Fitting an antibody to a Rhizophagus Piwi domain-containing protein

A lysine projects from a helix of the target, a Piwi domain-containing protein from Rhizophagus, offering a hydrocarbon stem for packing and a charged tip for salt bridges. Leucine, tryptophan and methionine lie nearby, with largely polar loops beyond.

The target sequence is: MALLQVDPRQLLYSQCCVKPSFKDGKTVEDTITGLVNGTLSPENIPIMRVCILPDGTMHSLDNRRLYAFKEAINRGGTFKTVTVERSSNLNSLKWKMNNSSSENWSQVVVKFNCRPYRN

The starting antibody Fv is: VH: QVQLVQSGAEVKKPGASVKVSCKGSGYNFSVFEVHWVRQAPGQRLEWIGEIFPIALEIKYNQKFKGRVTLTVDISASTAYMELSSLRSEDTAVYYCARLRFIDPHSGLDIWGQGTLVTVSS VL: DVVMTQSPLSLPVTPGEPASISCRSSQSLVNSEGNTALNWYLQKPGQSPQLLIYGASNRFSGVPDRFSGSGSGTDFTLKISRVEAEDVGVYYCMQNLQLPYTFGQGTKVEIK

The two are predicted to dock like this:
Amino acid sequence: MALLQVDPRQLLYSQCCVKPSFKDGKTVEDTITGLVNGTLSPENIPIMRVCILPDGTMHSLDNRRLYAFKEAINRGGTFKTVTVERSSNLNSLKWKMNNSSSENWSQVVVKFNCRPYRN
Amino acid sequence: QVQLVQSGAEVKKPGASVKVSCKGSGYNFSVFEVHWVRQAPGQRLEWIGEIFPIALEIKYNQKFKGRVTLTVDISASTAYMELSSLRSEDTAVYYCARLRFIDPHSGLDIWGQGTLVTVSS
Amino acid sequence: DVVMTQSPLSLPVTPGEPASISCRSSQSLVNSEGNTALNWYLQKPGQSPQLLIYGASNRFSGVPDRFSGSGSGTDFTLKISRVEAEDVGVYYCMQNLQLPYTFGQGTKVEIK
């Protein structure tokens, strides 16, 4: 498994929506706020997994984390890159994409009843 | 409506090649695996291989590796199966089928109409 | 390769009566997550195969509830509680646990 430094703004999603909160009860908004004001380092976020396609595009398997990183940068967070793990788990990508509809995977909608493919 | 439409029947001589097309419509072609399965007269269904279009991930039944090539044209929503060095025992109906993931399982939920390939001298 | 063996290979039935088809695999079809990789297909006369059952026991969308799948490990059964004329055709079990994916010989169901 290779670790990479990537600009989150260059990554694509694998879902069309994300839930507004993580499993532990923290909100995605709280994560964004912490990343923006520096109380939370990108290195303190569990490493985001990405699949790299033959055309060089990268899709995240961890869509809430990608949204948080992109939004934090957009709101003035000072980090430029994050560490990601290259995943060869194309089955996770297939499961997520089979259950979503997106023209180019560049955006997500935040909604409570989003049903991400992952179990 | 979701469907797969295959190219028409082919008659080939031994040693030739055949390329069967499979056009998907009514769904996002690029993110569903396409599988190829054949059925020789009076025989069971036989899995040939699969391709995941967006990632170009391809897997072959080892029986056919070296003679079969799977490709896709995503802009045309079309998968192709090419079988080379044809023999009389390659006479069969060739199907394409879409794999659907139905958490946590999967199945071939949409099938093409089949393409008869006849190999005779 | 995982060998899939069906019985019977020919099954003449009277409409309204039950039918049962057996499928046996040469090795367990349970994956590392505890899920069973066994599907059933019906090929009606002159048609392409159609998915009936996935994961050994789950009916695919639109499949009538007279069809049921059961079994685990290496032994599987497809049952039709009351056979109808439209149920004629060849039934195949298929494993999708490991490459190459393999099918049974087929069971031809006919009205007698």

Every structure here is computed, and every binding outcome is inferred from those models without measurement. Numbering is sequential along each chain. Antibody residues are labelled heavy or light, and unlabelled residues belong to the target.

Trial 1, heavy Phe52→Asn + Phe101→Arg, is predicted to be strongly deleterious. The original rings, in CDR-H2 and CDR-H3, both lie against target Lys94, and the latter also meets Trp95. The variant has no reliable bound model. Lost packing and positive charge near the lysine are plausible causes, but cannot be separated.

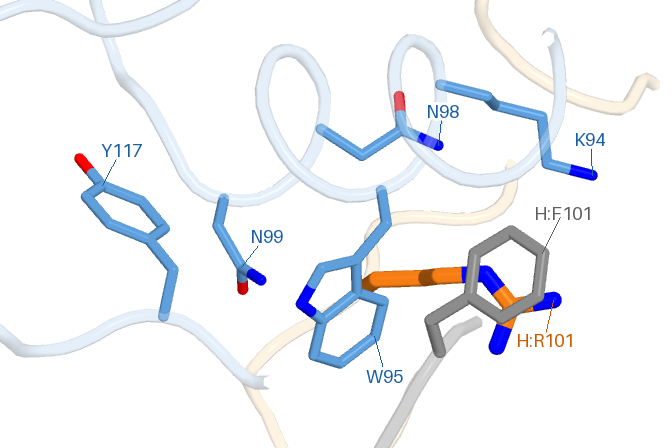
Heavy Phe101→Arg is shown with the old side chain gray, the new one orange, and target residues including Lys94 and Trp95 blue. In every panel, a dashed line is a polar contact in that particular model; only those that persist from model to model count as bonds in the text.

In trial 2, heavy Ala55→Tyr greatly underperforms the starting design in silico. This CDR-H2 alanine rests against target Leu90. With tyrosine the antibody cannot be placed confidently, suggesting too little room for a ring.

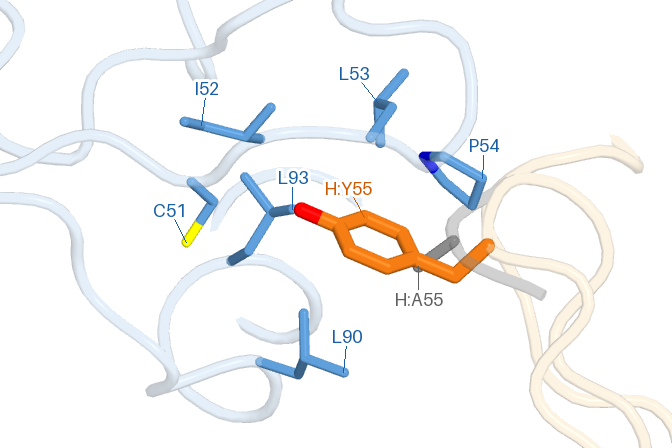
Heavy Ala55→Tyr is shown with target Leu53, Pro54, Leu90 and Leu93.

Trial 3, heavy Val31→Thr + Glu57→Tyr, is computed to be highly unfavorable. The CDR-H1 valine touches target Met97, while the CDR-H2 glutamate meets Leu90 and forms a salt bridge with Lys94. No convincing complex emerges, perhaps because of the hydroxyl beside methionine or the bulky, uncharged tyrosine.

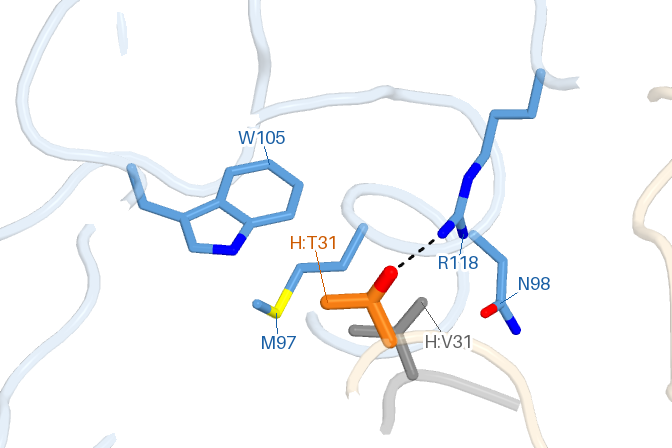
Heavy Val31→Thr appears beside target Met97, Asn98 and Trp105.

Heavy Phe52→Leu, in trial 4, is predicted to be severely deleterious, leaving no dependable pose. Since leucine is also hydrophobic, the stem of target Lys94 probably favors the broad, flat face of the ring.

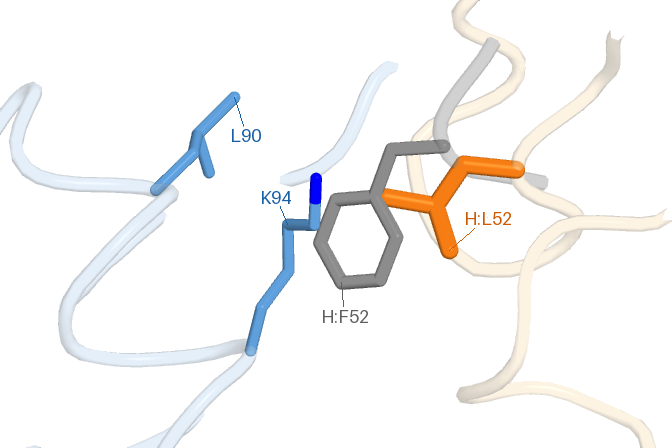
Heavy Phe52→Leu is drawn with target Leu90 and Lys94.

Trial 5 makes heavy Ala55→Ile, which underperforms by a wide margin in silico. Isoleucine suits target Leu90 chemically, yet its bound position is unresolved. As with tyrosine, size seems the likely obstacle.

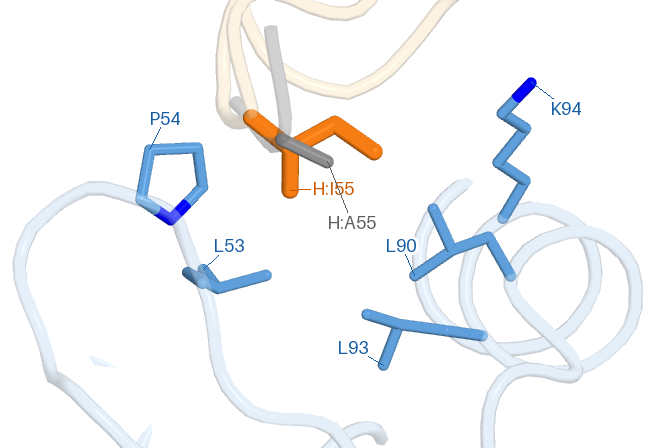
Heavy Ala55→Ile appears with target Leu53, Leu90 and Leu93.

For trial 6, heavy Ala55→Lys + Phe101→Thr, the computed result is very unfavorable. No trustworthy pose remains. Lysine may crowd target Leu90, and threonine offers Lys94 and Trp95 less nonpolar surface, so either could be responsible.

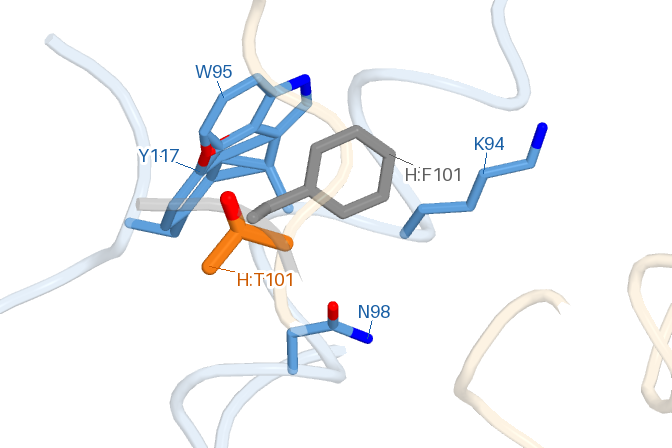
Heavy Phe101→Thr is laid onto the earlier pose beside target Lys94 and Trp95.

Trial 7, heavy Phe32→His + His105→Leu, is predicted to be strongly deleterious. The CDR-H1 phenylalanine leans on target Asn98, whereas the CDR-H3 histidine only grazes Trp95. The variant lacks a reliable pose, and these contacts do not explain why.

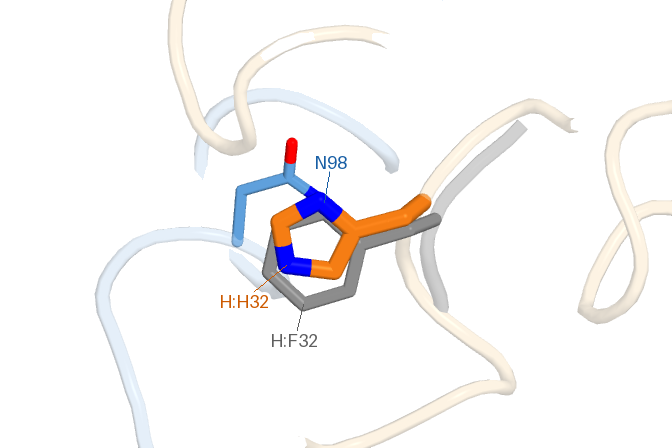
Heavy Phe32→His is laid onto the earlier pose beside target Asn98.

In trial 8, heavy Leu56→Lys underperforms in silico, so the starting design remains the best design so far. The CDR-H2 leucine covers target Pro54, but lysine finds no stable partner. Heavy Ala55 also loses Leu90, although heavy Arg100 reaches Asn119. The proline ring apparently prefers a nonpolar neighbor.

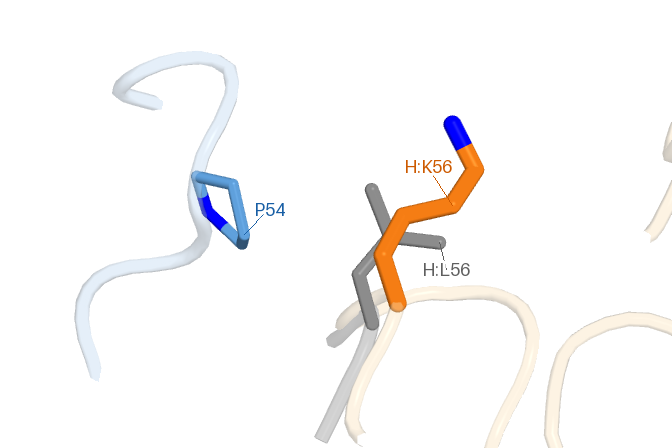
Heavy Leu56→Lys is shown with target Pro54.

Trial 9, heavy Val31→Ile + Phe101→Ile, is predicted to be beneficial, and both replacements are carried forward. Heavy Ile31 keeps the Met97 contact and a backbone hydrogen bond to Asn98 while extending to Trp105. Heavy Ile101 retains Lys94 and Trp95 and adds Asn98. Wider packing may outweigh the loss of the heavy Glu57 salt bridge and the approach of heavy Arg100 to like-charged Arg118. Neither replacement can be credited alone.

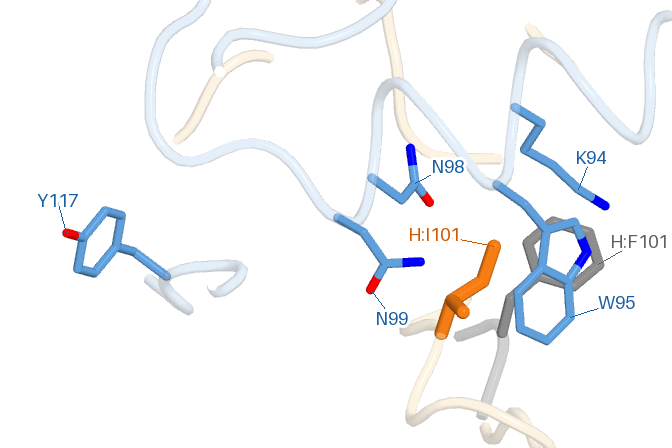
Heavy Phe101→Ile appears with target Lys94, Trp95 and Asn98.

Trial 10, heavy Asn28→Glu + Glu57→Leu, is computed to be unfavorable against the best design so far. The CDR-H1 asparagine brushes target Glu103, whereas glutamate holds no lasting contact, possibly through charge repulsion. Heavy Leu57 still meets Leu90, and heavy Arg100 is no longer close to Arg118.

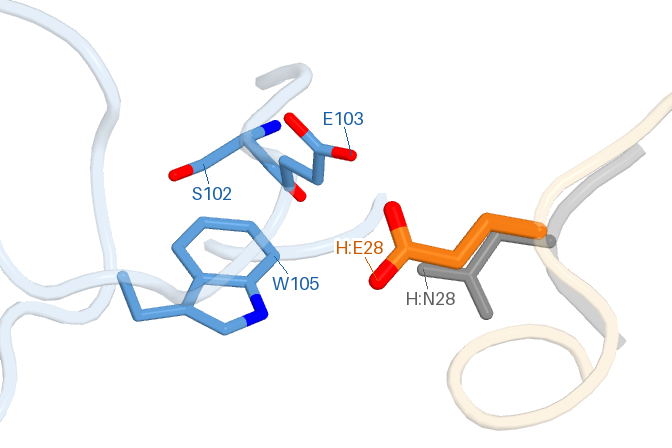
Heavy Asn28→Glu is drawn with target Ser102, Glu103 and Trp105.

In trial 11, heavy Glu33→Asp outperforms the best design so far in silico and is retained. Both acids at this CDR-H1 position lie against target Lys94 and form a salt bridge with it. The unchanged contacts do not explain the gain, though a shorter chain may lose less freedom on binding.

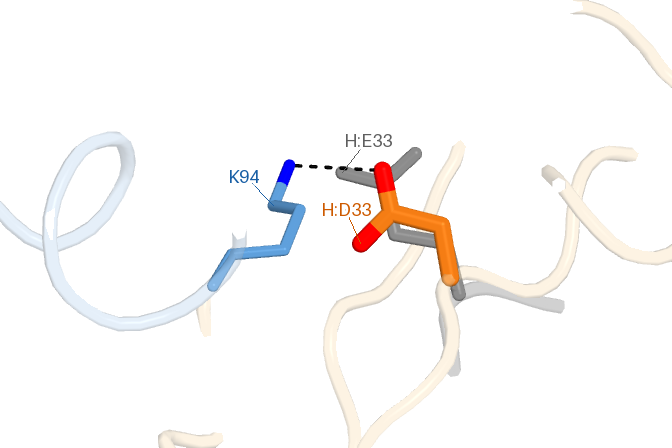
Heavy Glu33→Asp is shown beside target Lys94.

Heavy Asn28→Phe, in trial 12, is predicted to be neutral and is not kept. Where asparagine now rests on target Glu103, the ring spreads across Ser101, Ser102, Glu103 and Tyr117, and heavy Ser30 gains a hydrogen bond to Glu103. A broader interface need not improve predicted binding.

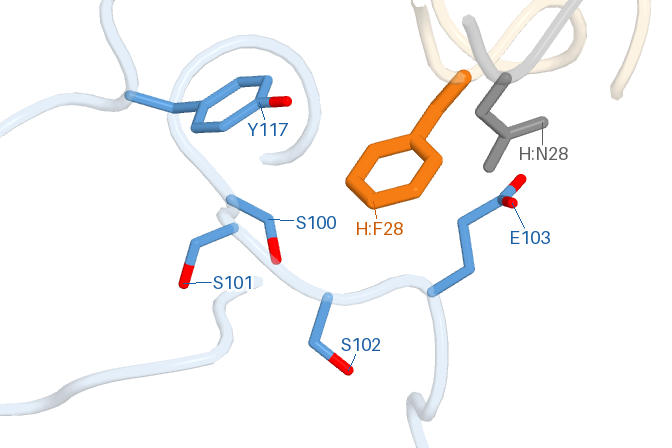
Heavy Asn28→Phe appears with target Ser101, Ser102, Glu103 and Tyr117.

Trial 13, heavy Ile31→Val + Arg100→Lys, is computed to be unfavorable. Valine keeps target Met97 and Asn98 but falls short of Trp105. In CDR-H3, lysine loses the arginine's faint contact with Arg118 and Asn119. The missing tryptophan contact is a plausible cause, though not isolated here.

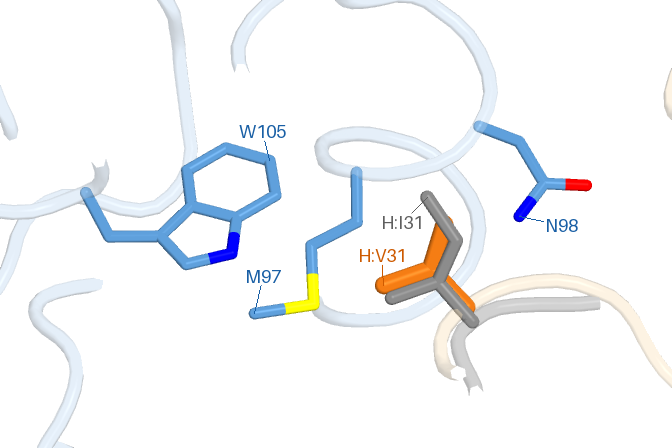
Heavy Ile31→Val is drawn with target Met97, Asn98 and Trp105.

In trial 14, heavy Asn28→Phe + Phe32→Ile is computed to be favorable and gives the new best design so far. Heavy Phe28 and Ser30 engage the target loops as in trial 12, and heavy Ile32 preserves the Asn98 contact. Heavy Glu50 gains a salt bridge to Lys94 and heavy Phe52 reaches Leu93, while heavy Ile31 loses its backbone hydrogen bond. Because heavy Phe28 alone is neutral in silico, the gain appears to require heavy Ile32, by itself or in combination. Its smaller size may let the interface settle differently.

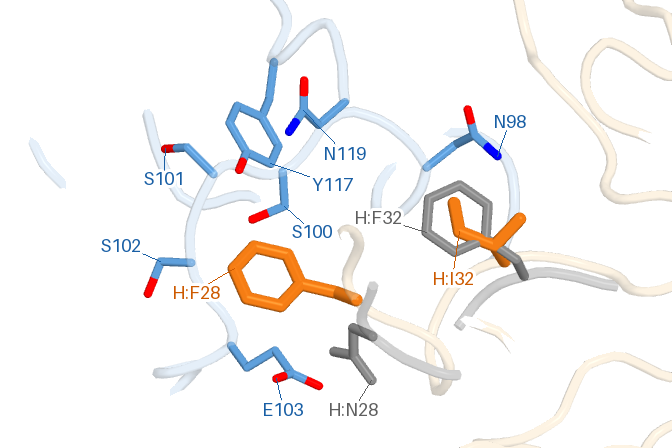
Heavy Asn28→Phe + Phe32→Ile is shown with target Asn98, Ser101, Glu103 and Tyr117.

Trial 15, heavy Tyr27→Glu + Glu50→Ile, underperforms drastically in silico, with no credible pose. The CDR-H1 tyrosine only skims target Asn119, while the CDR-H2 glutamate pairs with Lys94. Losing that salt bridge may be costly, but the tyrosine could also support its own loop.

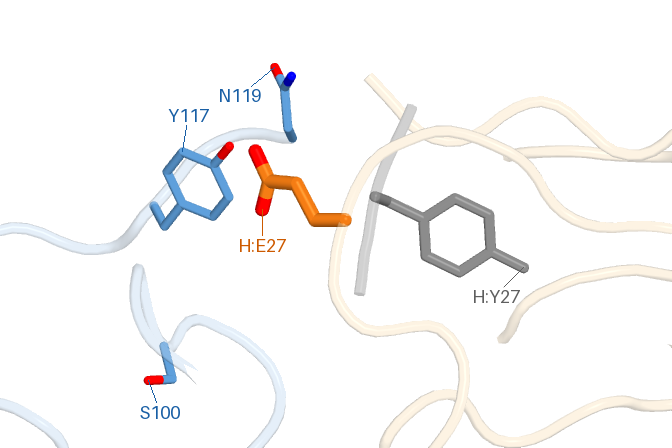
Heavy Tyr27→Glu is laid onto the earlier pose near target Ser100, Tyr117 and Asn119.

For trial 16, heavy Arg100→Lys, the predicted effect is neutral, and arginine stays. Arginine now hydrogen-bonds to target Asn99 and the backbones of Tyr117 and Arg118. Lysine keeps Asn99 and Tyr117 but leaves Arg118, so lost bonding and packing may be offset by reduced repulsion. This points toward heavy Val31 as the liability in trial 13, although the backgrounds differ.

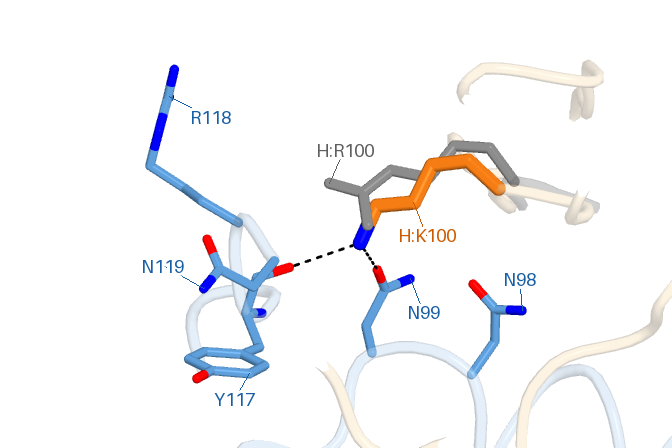
Heavy Arg100→Lys appears with target Asn99, Tyr117 and Arg118.

Trial 17, heavy Asp33→Tyr + Arg100→Met, is predicted to be severely deleterious, yielding no reliable complex. Tyrosine cannot replace the salt bridge to target Lys94, and methionine cannot donate the arginine's hydrogen bonds. Either loss, or the ring's bulk, could account for the result.

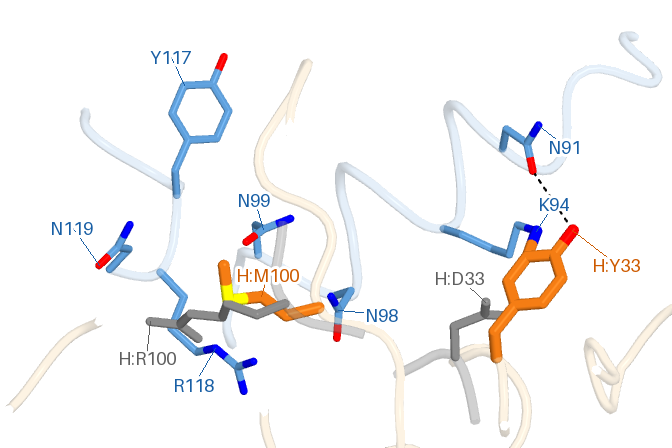
Heavy Asp33→Tyr + Arg100→Met is drawn with target Lys94, Asn99, Tyr117 and Arg118.

The best design overall comes from trial 14 and carries heavy Asn28→Phe + Val31→Ile + Phe32→Ile + Glu33→Asp + Phe101→Ile. It far outperforms the start in silico, with a confidently modelled interface formed by the heavy chain.

Its sequence is: VH: QVQLVQSGAEVKKPGASVKVSCKGSGYFFSIIDVHWVRQAPGQRLEWIGEIFPIALEIKYNQKFKGRVTLTVDISASTAYMELSSLRSEDTAVYYCARLRIIDPHSGLDIWGQGTLVTVSS VL: DVVMTQSPLSLPVTPGEPASISCRSSQSLVNSEGNTALNWYLQKPGQSPQLLIYGASNRFSGVPDRFSGSGSGTDFTLKISRVEAEDVGVYYCMQNLQLPYTFGQGTKVEIK

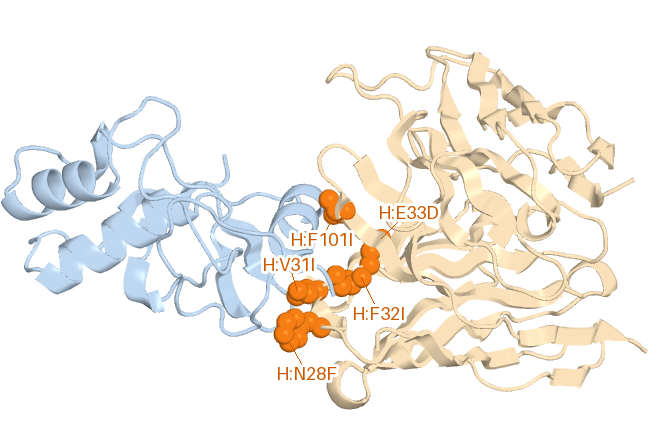
The final complex shows the target in pale blue, the antibody in pale orange and the replaced side chains as orange spheres.

The predictions favor surrounding target Lys94 with acids at heavy 33 and 50, preferably aspartate at heavy 33, and an aromatic ring at heavy 52. Isoleucines at heavy 31, 32 and 101, each introduced alongside another replacement, suit the surface formed by Trp95, Met97, Asn98 and Trp105. Nonpolar side chains at heavy 54 and 56 cover Leu53 and Pro54, with a small alanine at heavy 55 against Leu90. Toward the polar loops, the models accommodate phenylalanine at heavy 28 and a long hydrogen-bond donor, arginine or lysine, at heavy 100. They disfavor enlarging heavy 55, trading the heavy 52 ring for leucine and placing lysine at heavy 56. On the less direct evidence of paired replacements, they also disfavor removing the acids that meet Lys94.